The target is a four-helix bundle protein from Chloroflexota, possibly one domain of a larger chain. Its binding site is a mostly helical surface that mixes aromatic, aliphatic and polar side chains. All structures and binding effects here are model predictions, so experiments might show something different.

Target sequence: MKSLLQSIGAANLLVSRLERLSADSYWAHQASGVRGSLLRLIERYERTSQLSDQELRSLENALQMGYRLLSYAAKEISSSH

Starting minibinder sequence: SLEELKEKLRELYKKYMGGVPTDKQIEASVNLIAEFFIKNPEAIDFIVDYVRDVIEDVVKKSGSGLKVDEKDMEELKEILKKAAEEQ

A model of the two together, with the target as the first chain:
Amino acid sequence: MKSLLQSIGAANLLVSRLERLSADSYWAHQASGVRGSLLRLIERYERTSQLSDQELRSLENALQMGYRLLSYAAKEISSSH
Amino acid sequence: SLEELKEKLRELYKKYMGGVPTDKQIEASVNLIAEFFIKNPEAIDFIVDYVRDVIEDVVKKSGSGLKVDEKDMEELKEILKKAAEEQ
Repeated sequence: MKSLLQSIGAANLLVSRLERLSADSYWAHQASGVRGSLLRLIERYERTSQLSDQELRSLENALQMGYRLLSYAAKEISSSH
Repeated sequence: SLEELKEKLRELYKKYMGGVPTDKQIEASVNLIAEFFIKNPEAIDFIVDYVRDVIEDVVKKSGSGLKVDEKDMEELKEILKKAAEEQ
């Protein structure tokens, strides 16, 4: 179980990691599907210091999807050469 | 069903991305979304928004002049609703 502050910290790190995946144009497109949601939620938290219940669910979904994306991309990229 | 979801995702990616991605890349991303949905069947709106954002990035960078067809997004949402009921 993570605090909101910890989850926002994870979101910032994940955005950074997703940006490094963008060396392949296909995976850059997939990363944009998560990165946009993460950045919007981070900005809202920075502005208001809180997220609604719906926004919290969106943050959890985006974090989970982003971690899965990193795992899949790493496996696919490492095997593509 | 889950298979209808996977087929719709393949259809959408082929429609908007053409032949640029390999079959292996498409399948990897389709399976990624399906696995997420299995663990989070309530997250239908998130999945639809995710797919829309992916396609919007593709059409923007391609310069094709295509835009996301919201009928495609509505069909995806209905397939997700049906698949969630079957879970």

The 87-residue binder uses mainly its second and third helices to meet target residues around Y26 to V34 and N61 to Y72. Each variant is made from, and compared with, the current lead, initially the starting design. Replacements always refer to the binder.

## Variant 1: N31E+Y50F

Does N31E+Y50F weaken or strengthen binding to the target?

Prediction: It weakens binding. On binder helix 3, Y50 hydrogen-bonds to the backbone and side chain of target Q30. Phenylalanine still rests against target G33, V34 and M65 but lacks the hydroxyl for those bonds, a plausible cause. Binder position 31, on helix 2, has no stable target contact before or after.

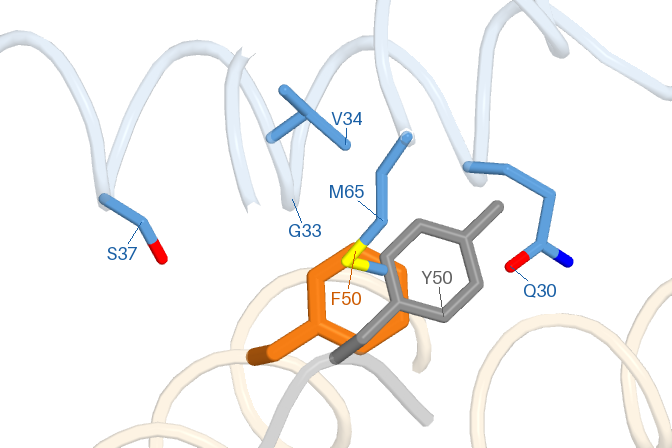
Y50F is shown near target Q30, G33, V34 and M65, with the old side chain gray, the new one orange and target residues blue. Each close-up shows one of several predicted models, with close polar atoms joined by dashes; the text follows the consensus of the predictions, so the two can differ.

## Variant 2: Y50F

Is binding lost with Y50F alone?

Prediction: Yes, it declines sharply, and no reliable bound structure emerges. Only the hydroxyl is removed, suggesting that its bonds to target Q30 help anchor the binder. The contacts do not explain why adding N31E softens the loss.

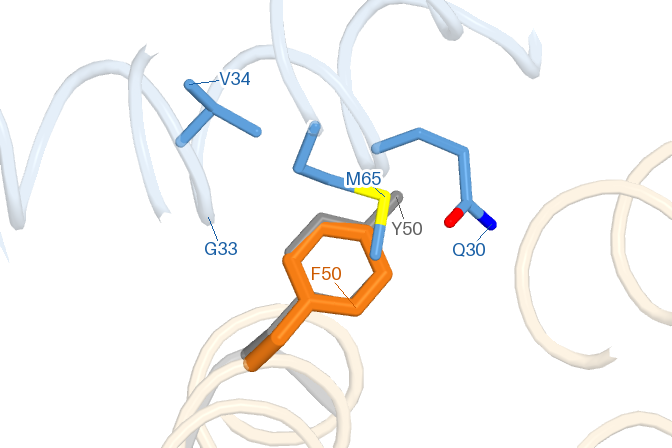
Y50F appears beside target Q30, G33, V34 and M65.

## Variant 3: P21K

What is P21K likely to do to binding?

Prediction: Likely diminish it greatly. Binder P21 lies in the loop before helix 2, against target Y26. The variant cannot be placed with confidence, but a flexible, charged lysine may sacrifice both that contact and the loop's rigidity.

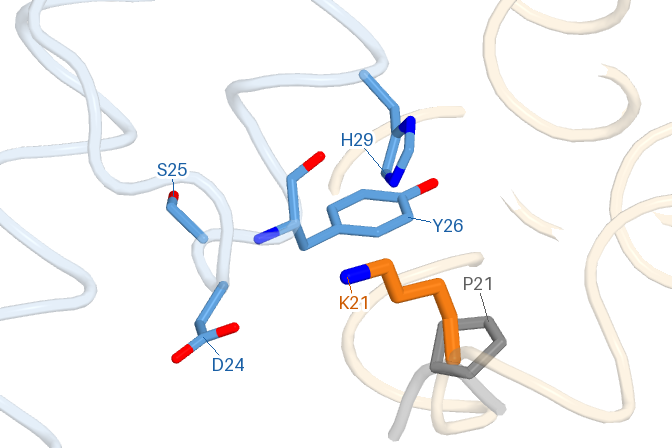
P21K is shown with target D24, S25, Y26 and H29.

## Variant 4: N31M+F36H

Is binding increased, decreased or unchanged by N31M+F36H?

Prediction: Greatly decreased, with no dependable bound arrangement. On binder helix 2, F36 lies against target N61 and M65, while binder N31 has no lasting partner. The smaller, more polar histidine may suit the target methionine poorly, though neither replacement is tested alone.

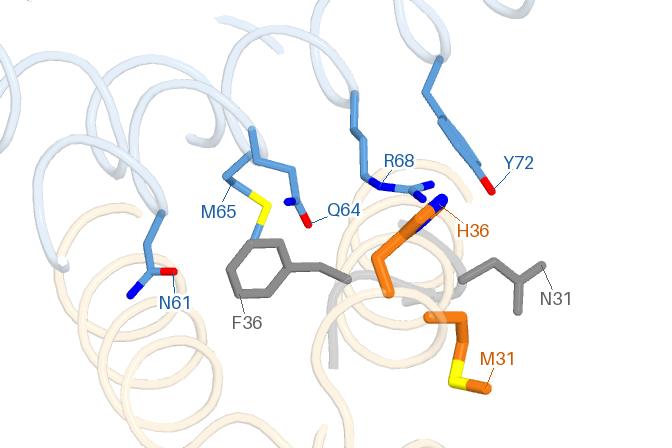
N31M+F36H is overlaid on the earlier design's pose, near target N61, Q64, M65, R68 and Y72.

## Variant 5: L32I

Does L32I weaken or strengthen binding?

Prediction: Neither; it is about steady, and the starting design remains the current lead. On binder helix 2, L32 nestles among target M65, R68, L69 and Y72. Isoleucine, equally large but differently branched, gives up target L69 and reaches W27, apparently an even trade.

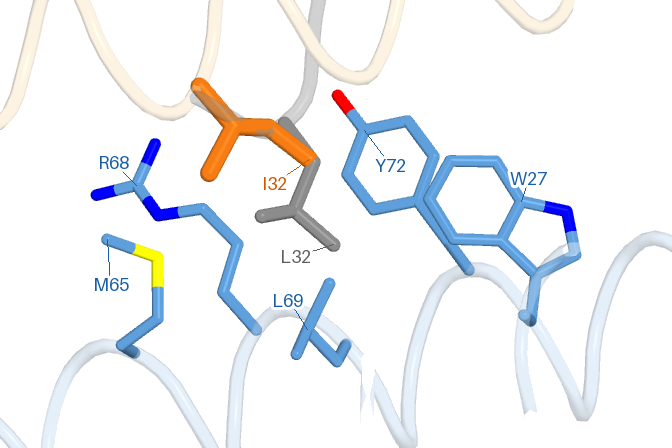
L32I sits among target W27, M65, R68, L69 and Y72.

## Variant 6: I33T+D53N

Is binding lost with I33T+D53N?

Prediction: No, it improves, and this variant becomes the current lead. On binder helix 3, D53 forms a salt bridge with target R40, whereas neutral asparagine settles against target G33. Binder position 33, on helix 2, makes no consistent target contact either way.

Elsewhere, binder Y13 loses its hold on target Q30, and binder Y50 its bond to that residue's backbone. A neutral amide may be easier to bury against glycine than a charge, but the contacts do not clearly explain the gain, and neither replacement can take sole credit.

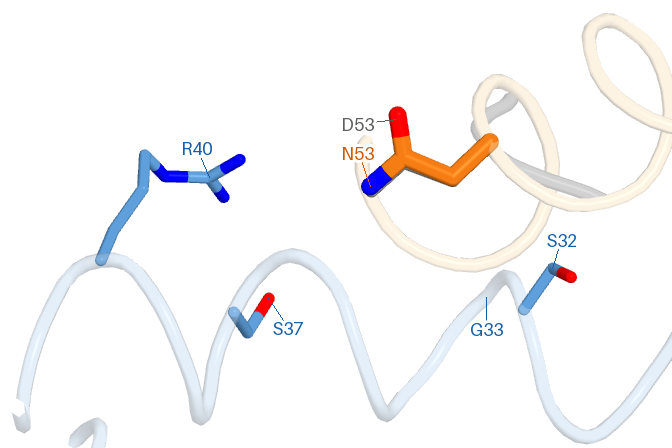
D53N is shown with target S32, G33, S37 and R40.

## Variant 7: I26T+S29L

What is I26T+S29L likely to do to binding?

Prediction: Likely diminish it. On binder helix 2, S29 hydrogen-bonds to target Y26 and fits against Y26, W27 and Q30. Leucine keeps only the Q30 contact, and I26T removes a glancing touch on target Y26. A bulky side chain without a hydroxyl may fit poorly at binder position 29, although either replacement could contribute.

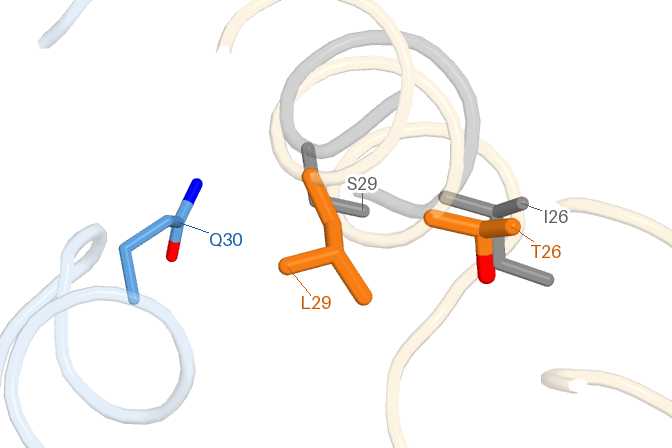
I26T+S29L is shown with target Q30, the old binder overlaid on the new pose.

## Variant 8: L32D+N40P

Does L32D+N40P leave binding increased, decreased or unchanged?

Prediction: Greatly decreased. Aspartate at binder position 32 loses target L69 but gains a salt bridge to R68 and a hydrogen bond to Y72. In the binder loop after helix 2, N40P trades a hydrogen bond to target Q64 for contact with R57 and N61. The new polar bonds may not repay the cost of burying a charge, and proline may also strain the loop.

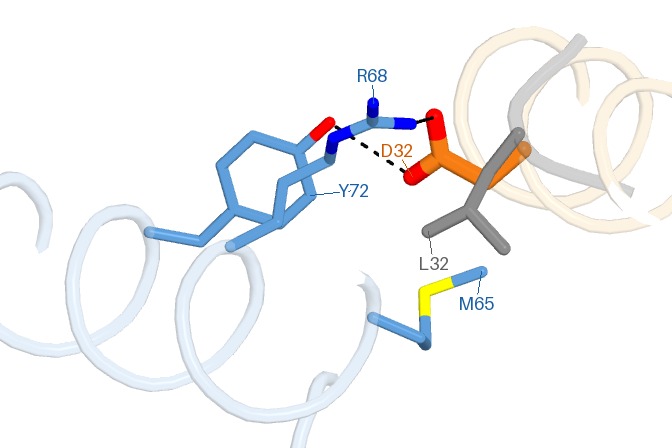
L32D appears near target M65, R68 and Y72, with the old binder overlaid on the new pose.

## Variant 9: V54G+K61R

Does V54G+K61R weaken or strengthen binding?

Prediction: It weakens binding greatly. On binder helix 3, V54 rests against target H29 and Q30, and binder K61 also meets H29. Glycine only grazes the target, and arginine finds no stable partner. Lost packing around the histidine is a likely cause, perhaps compounded by glycine loosening the helix.

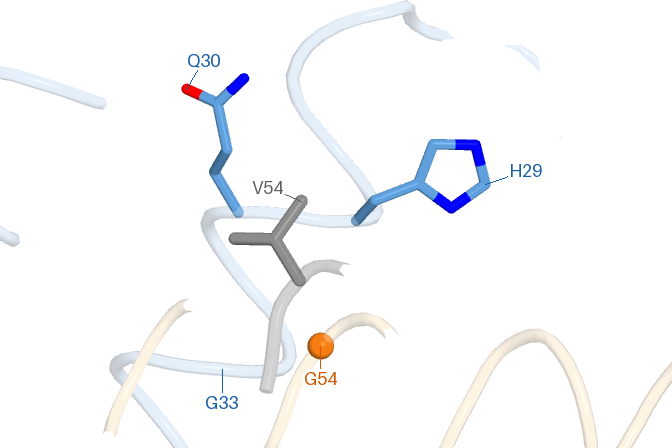
V54G is shown beside target H29, Q30 and G33.

## Variant 10: V58G

Is binding lost with V58G?

Prediction: Yes, it declines. Binder V58, a turn further along helix 3, also leans on target H29, which glycine hardly reaches. Binder M17 picks up contact with H29, apparently too little to compensate, while binder F46 loses target M65. This single replacement suggests that side-chain bulk is useful here.

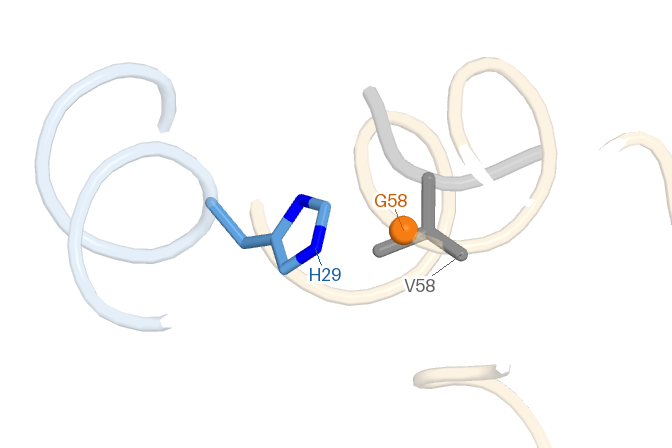
V58G is shown next to target H29.

## Variant 11: A28F+D57S

What is A28F+D57S likely to do to binding?

Prediction: Likely diminish it sharply. On binder helix 2, A28 tucks against target W27 and Y72; phenylalanine keeps W27 but exchanges Y72 for E76. On helix 3, D57S retains a hydrogen bond to target H29 but loses both bonding and packing with target S32. Crowding by the new ring, serine's shorter reach, or both may be responsible.

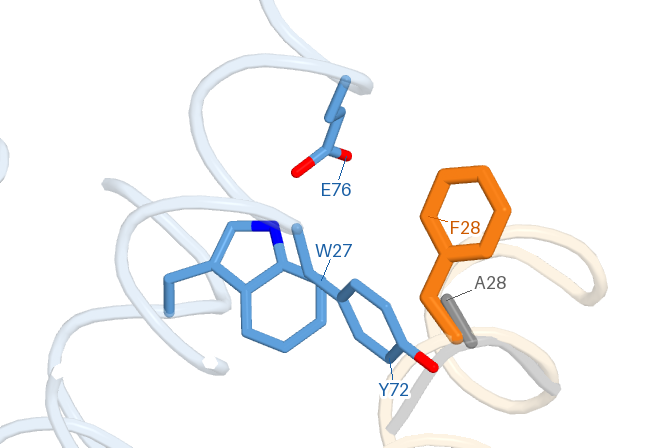
A28F appears with target W27, Y72 and E76.

## Variant 12: L32M

Would you classify binding after L32M as increased, decreased or unchanged?

Prediction: Greatly increased, so L32M joins I33T+D53N in the current lead. Methionine keeps leucine's contacts with target M65, R68, L69 and Y72 and adds W27. Binder Y50 also regains its bond to the backbone of target Q30. The longer, flexible, nonpolar side chain seems to span the pocket, reaching W27 without surrendering L69 as isoleucine does.

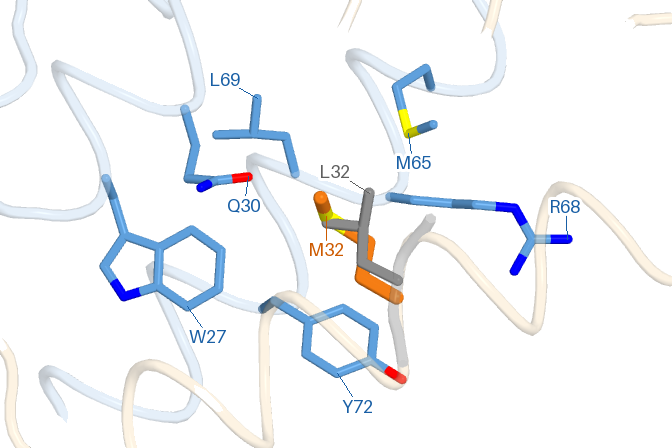
L32M sits among target W27, Q30, M65, R68, L69 and Y72.

## Variant 13: E35F

Does E35F weaken or strengthen binding?

Prediction: It weakens binding greatly. On binder helix 2, E35 forms a salt bridge with target R68 and a hydrogen bond with Y72. Phenylalanine can make neither and simply lies against R68. Binder S29 also loses its packing on the target. This position appears to need polar partnering more than hydrophobic bulk.

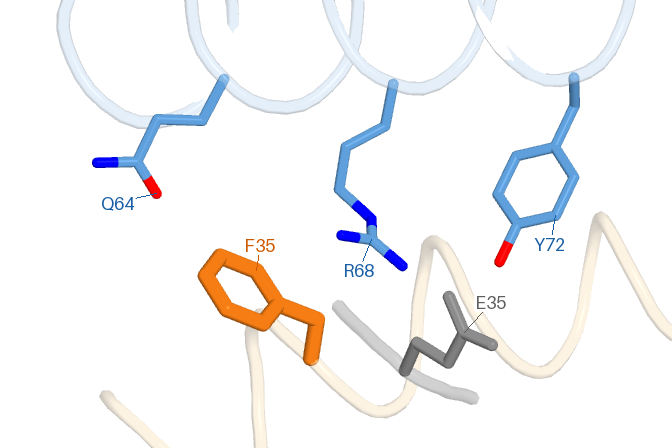
E35F is shown with target Q64, R68 and Y72.

## Variant 14: Y13F+M17N

Is binding lost with Y13F+M17N?

Prediction: Yes, it declines. On binder helix 1, M17 lies against target Y26, which the shorter, polar asparagine only brushes. Binder position 13 skims target Y26 and Q30 with either ring. Reduced nonpolar cover for Y26 may matter, as may the loss of binder Y50's bond to the Q30 backbone, but the replacements' effects cannot be separated.

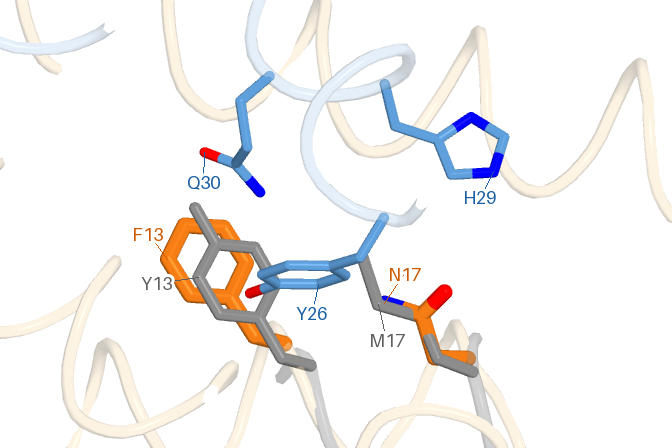
Y13F+M17N appears near target Y26, H29 and Q30.

## Variant 15: N31D

What is N31D likely to do to binding?

Prediction: Likely little or nothing, and it is not carried forward. Both side chains at binder position 31 only graze target Y72, so the added charge probably sits too far toward the rim to matter. Binder V54 loses contact with target H29 at no evident cost.

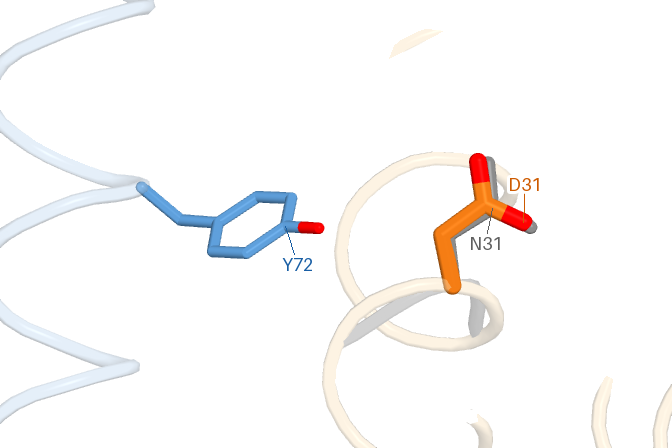
N31D is shown beside target Y72.

## Variant 16: I26S+D57V

Is binding increased, decreased or unchanged by I26S+D57V?

Prediction: Greatly decreased. Valine at binder position 57 still meets target S32 but cannot keep aspartate's hydrogen bond to target H29. Binder position 26 stays marginal to the interface. Bonds from binder S29 to target Y26 and from binder Y50 to the target Q30 backbone also vanish. These polar losses may explain the drop, with either replacement contributing.

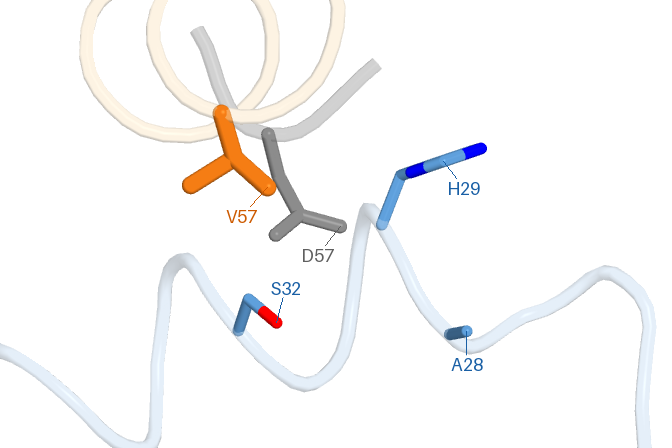
D57V is shown with target A28, H29 and S32.

## Variant 17: E35Q+F36V

Does E35Q+F36V weaken or strengthen binding?

Prediction: It weakens binding sharply. Neutral glutamine loses the salt bridge to target R68 and the hydrogen bond to Y72. In the current lead, binder F36 covers target N61, Q64, M65 and R68, whereas valine reaches only M65. Lost charge and lost surface could both contribute, and a new salt bridge from binder D49 to target R40 seems insufficient to offset them.

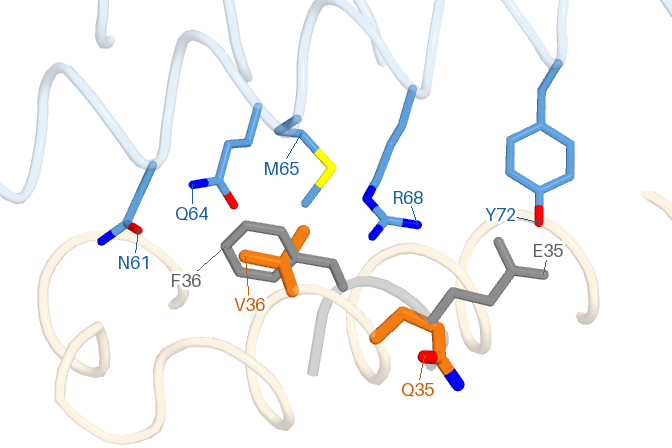
E35Q+F36V appears with target N61, Q64, M65, R68 and Y72.

## Variant 18: S29G+V58L

Is binding lost with S29G+V58L?

Prediction: Yes, it declines. Glycine gives up serine's hydrogen bond to target Y26 and its close fit against Y26, W27 and Q30. Leucine at binder position 58 preserves contact with target H29. The contacts point toward S29G as the cause, though it is not tested alone.

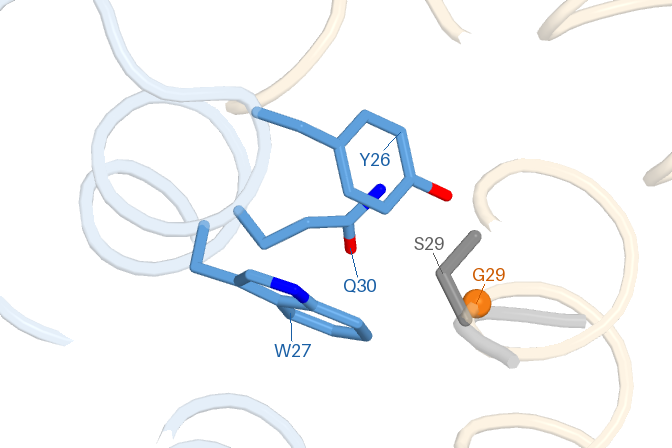
S29G is shown near target Y26, W27 and Q30.

## What the target wants

The best design is variant 12, carrying L32M+I33T+D53N, and it is predicted to bind far better than the starting design.

Final sequence: SLEELKEKLRELYKKYMGGVPTDKQIEASVNMTAEFFIKNPEAIDFIVDYVRNVIEDVVKKSGSGLKVDEKDMEELKEILKKAAEEQ

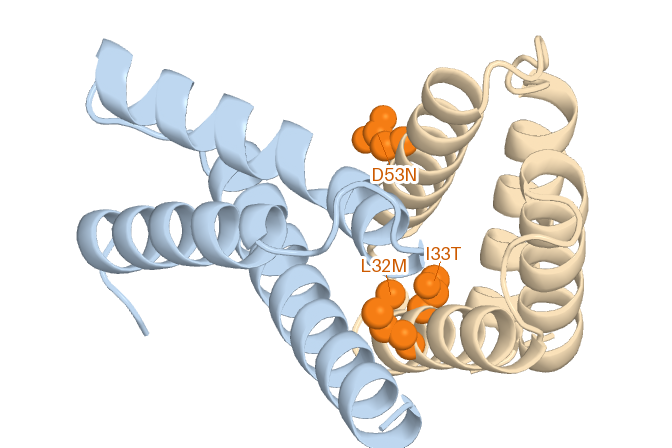
The final complex shows the target in pale blue and the binder in pale orange, with the L32M+I33T+D53N side chains as orange spheres.

The predictions favor a flexible, nonpolar methionine at binder position 32, spanning target W27, M65, R68, L69 and Y72. Single replacements also support binder E35 for pairing with target R68 and Y72, binder Y50 for its hydroxyl at target Q30, binder P21 against target Y26, and binder V58 against target H29.

Paired replacements give less certain support to other binder residues: small A28 and hydrogen-bonding S29 near the target's aromatic rings, aromatic F36 over target M65, nonpolar M17 and V54, and D57 bonding to target H29. I33T+D53N is favored as a pair, while binder position 31 tolerates aspartate.

The predictions argue against burying a charge at binder position 32, placing glycine on the contacting helix faces, and trading well-placed polar groups for nonpolar ones. An extra salt bridge alone is no assurance of stronger predicted binding.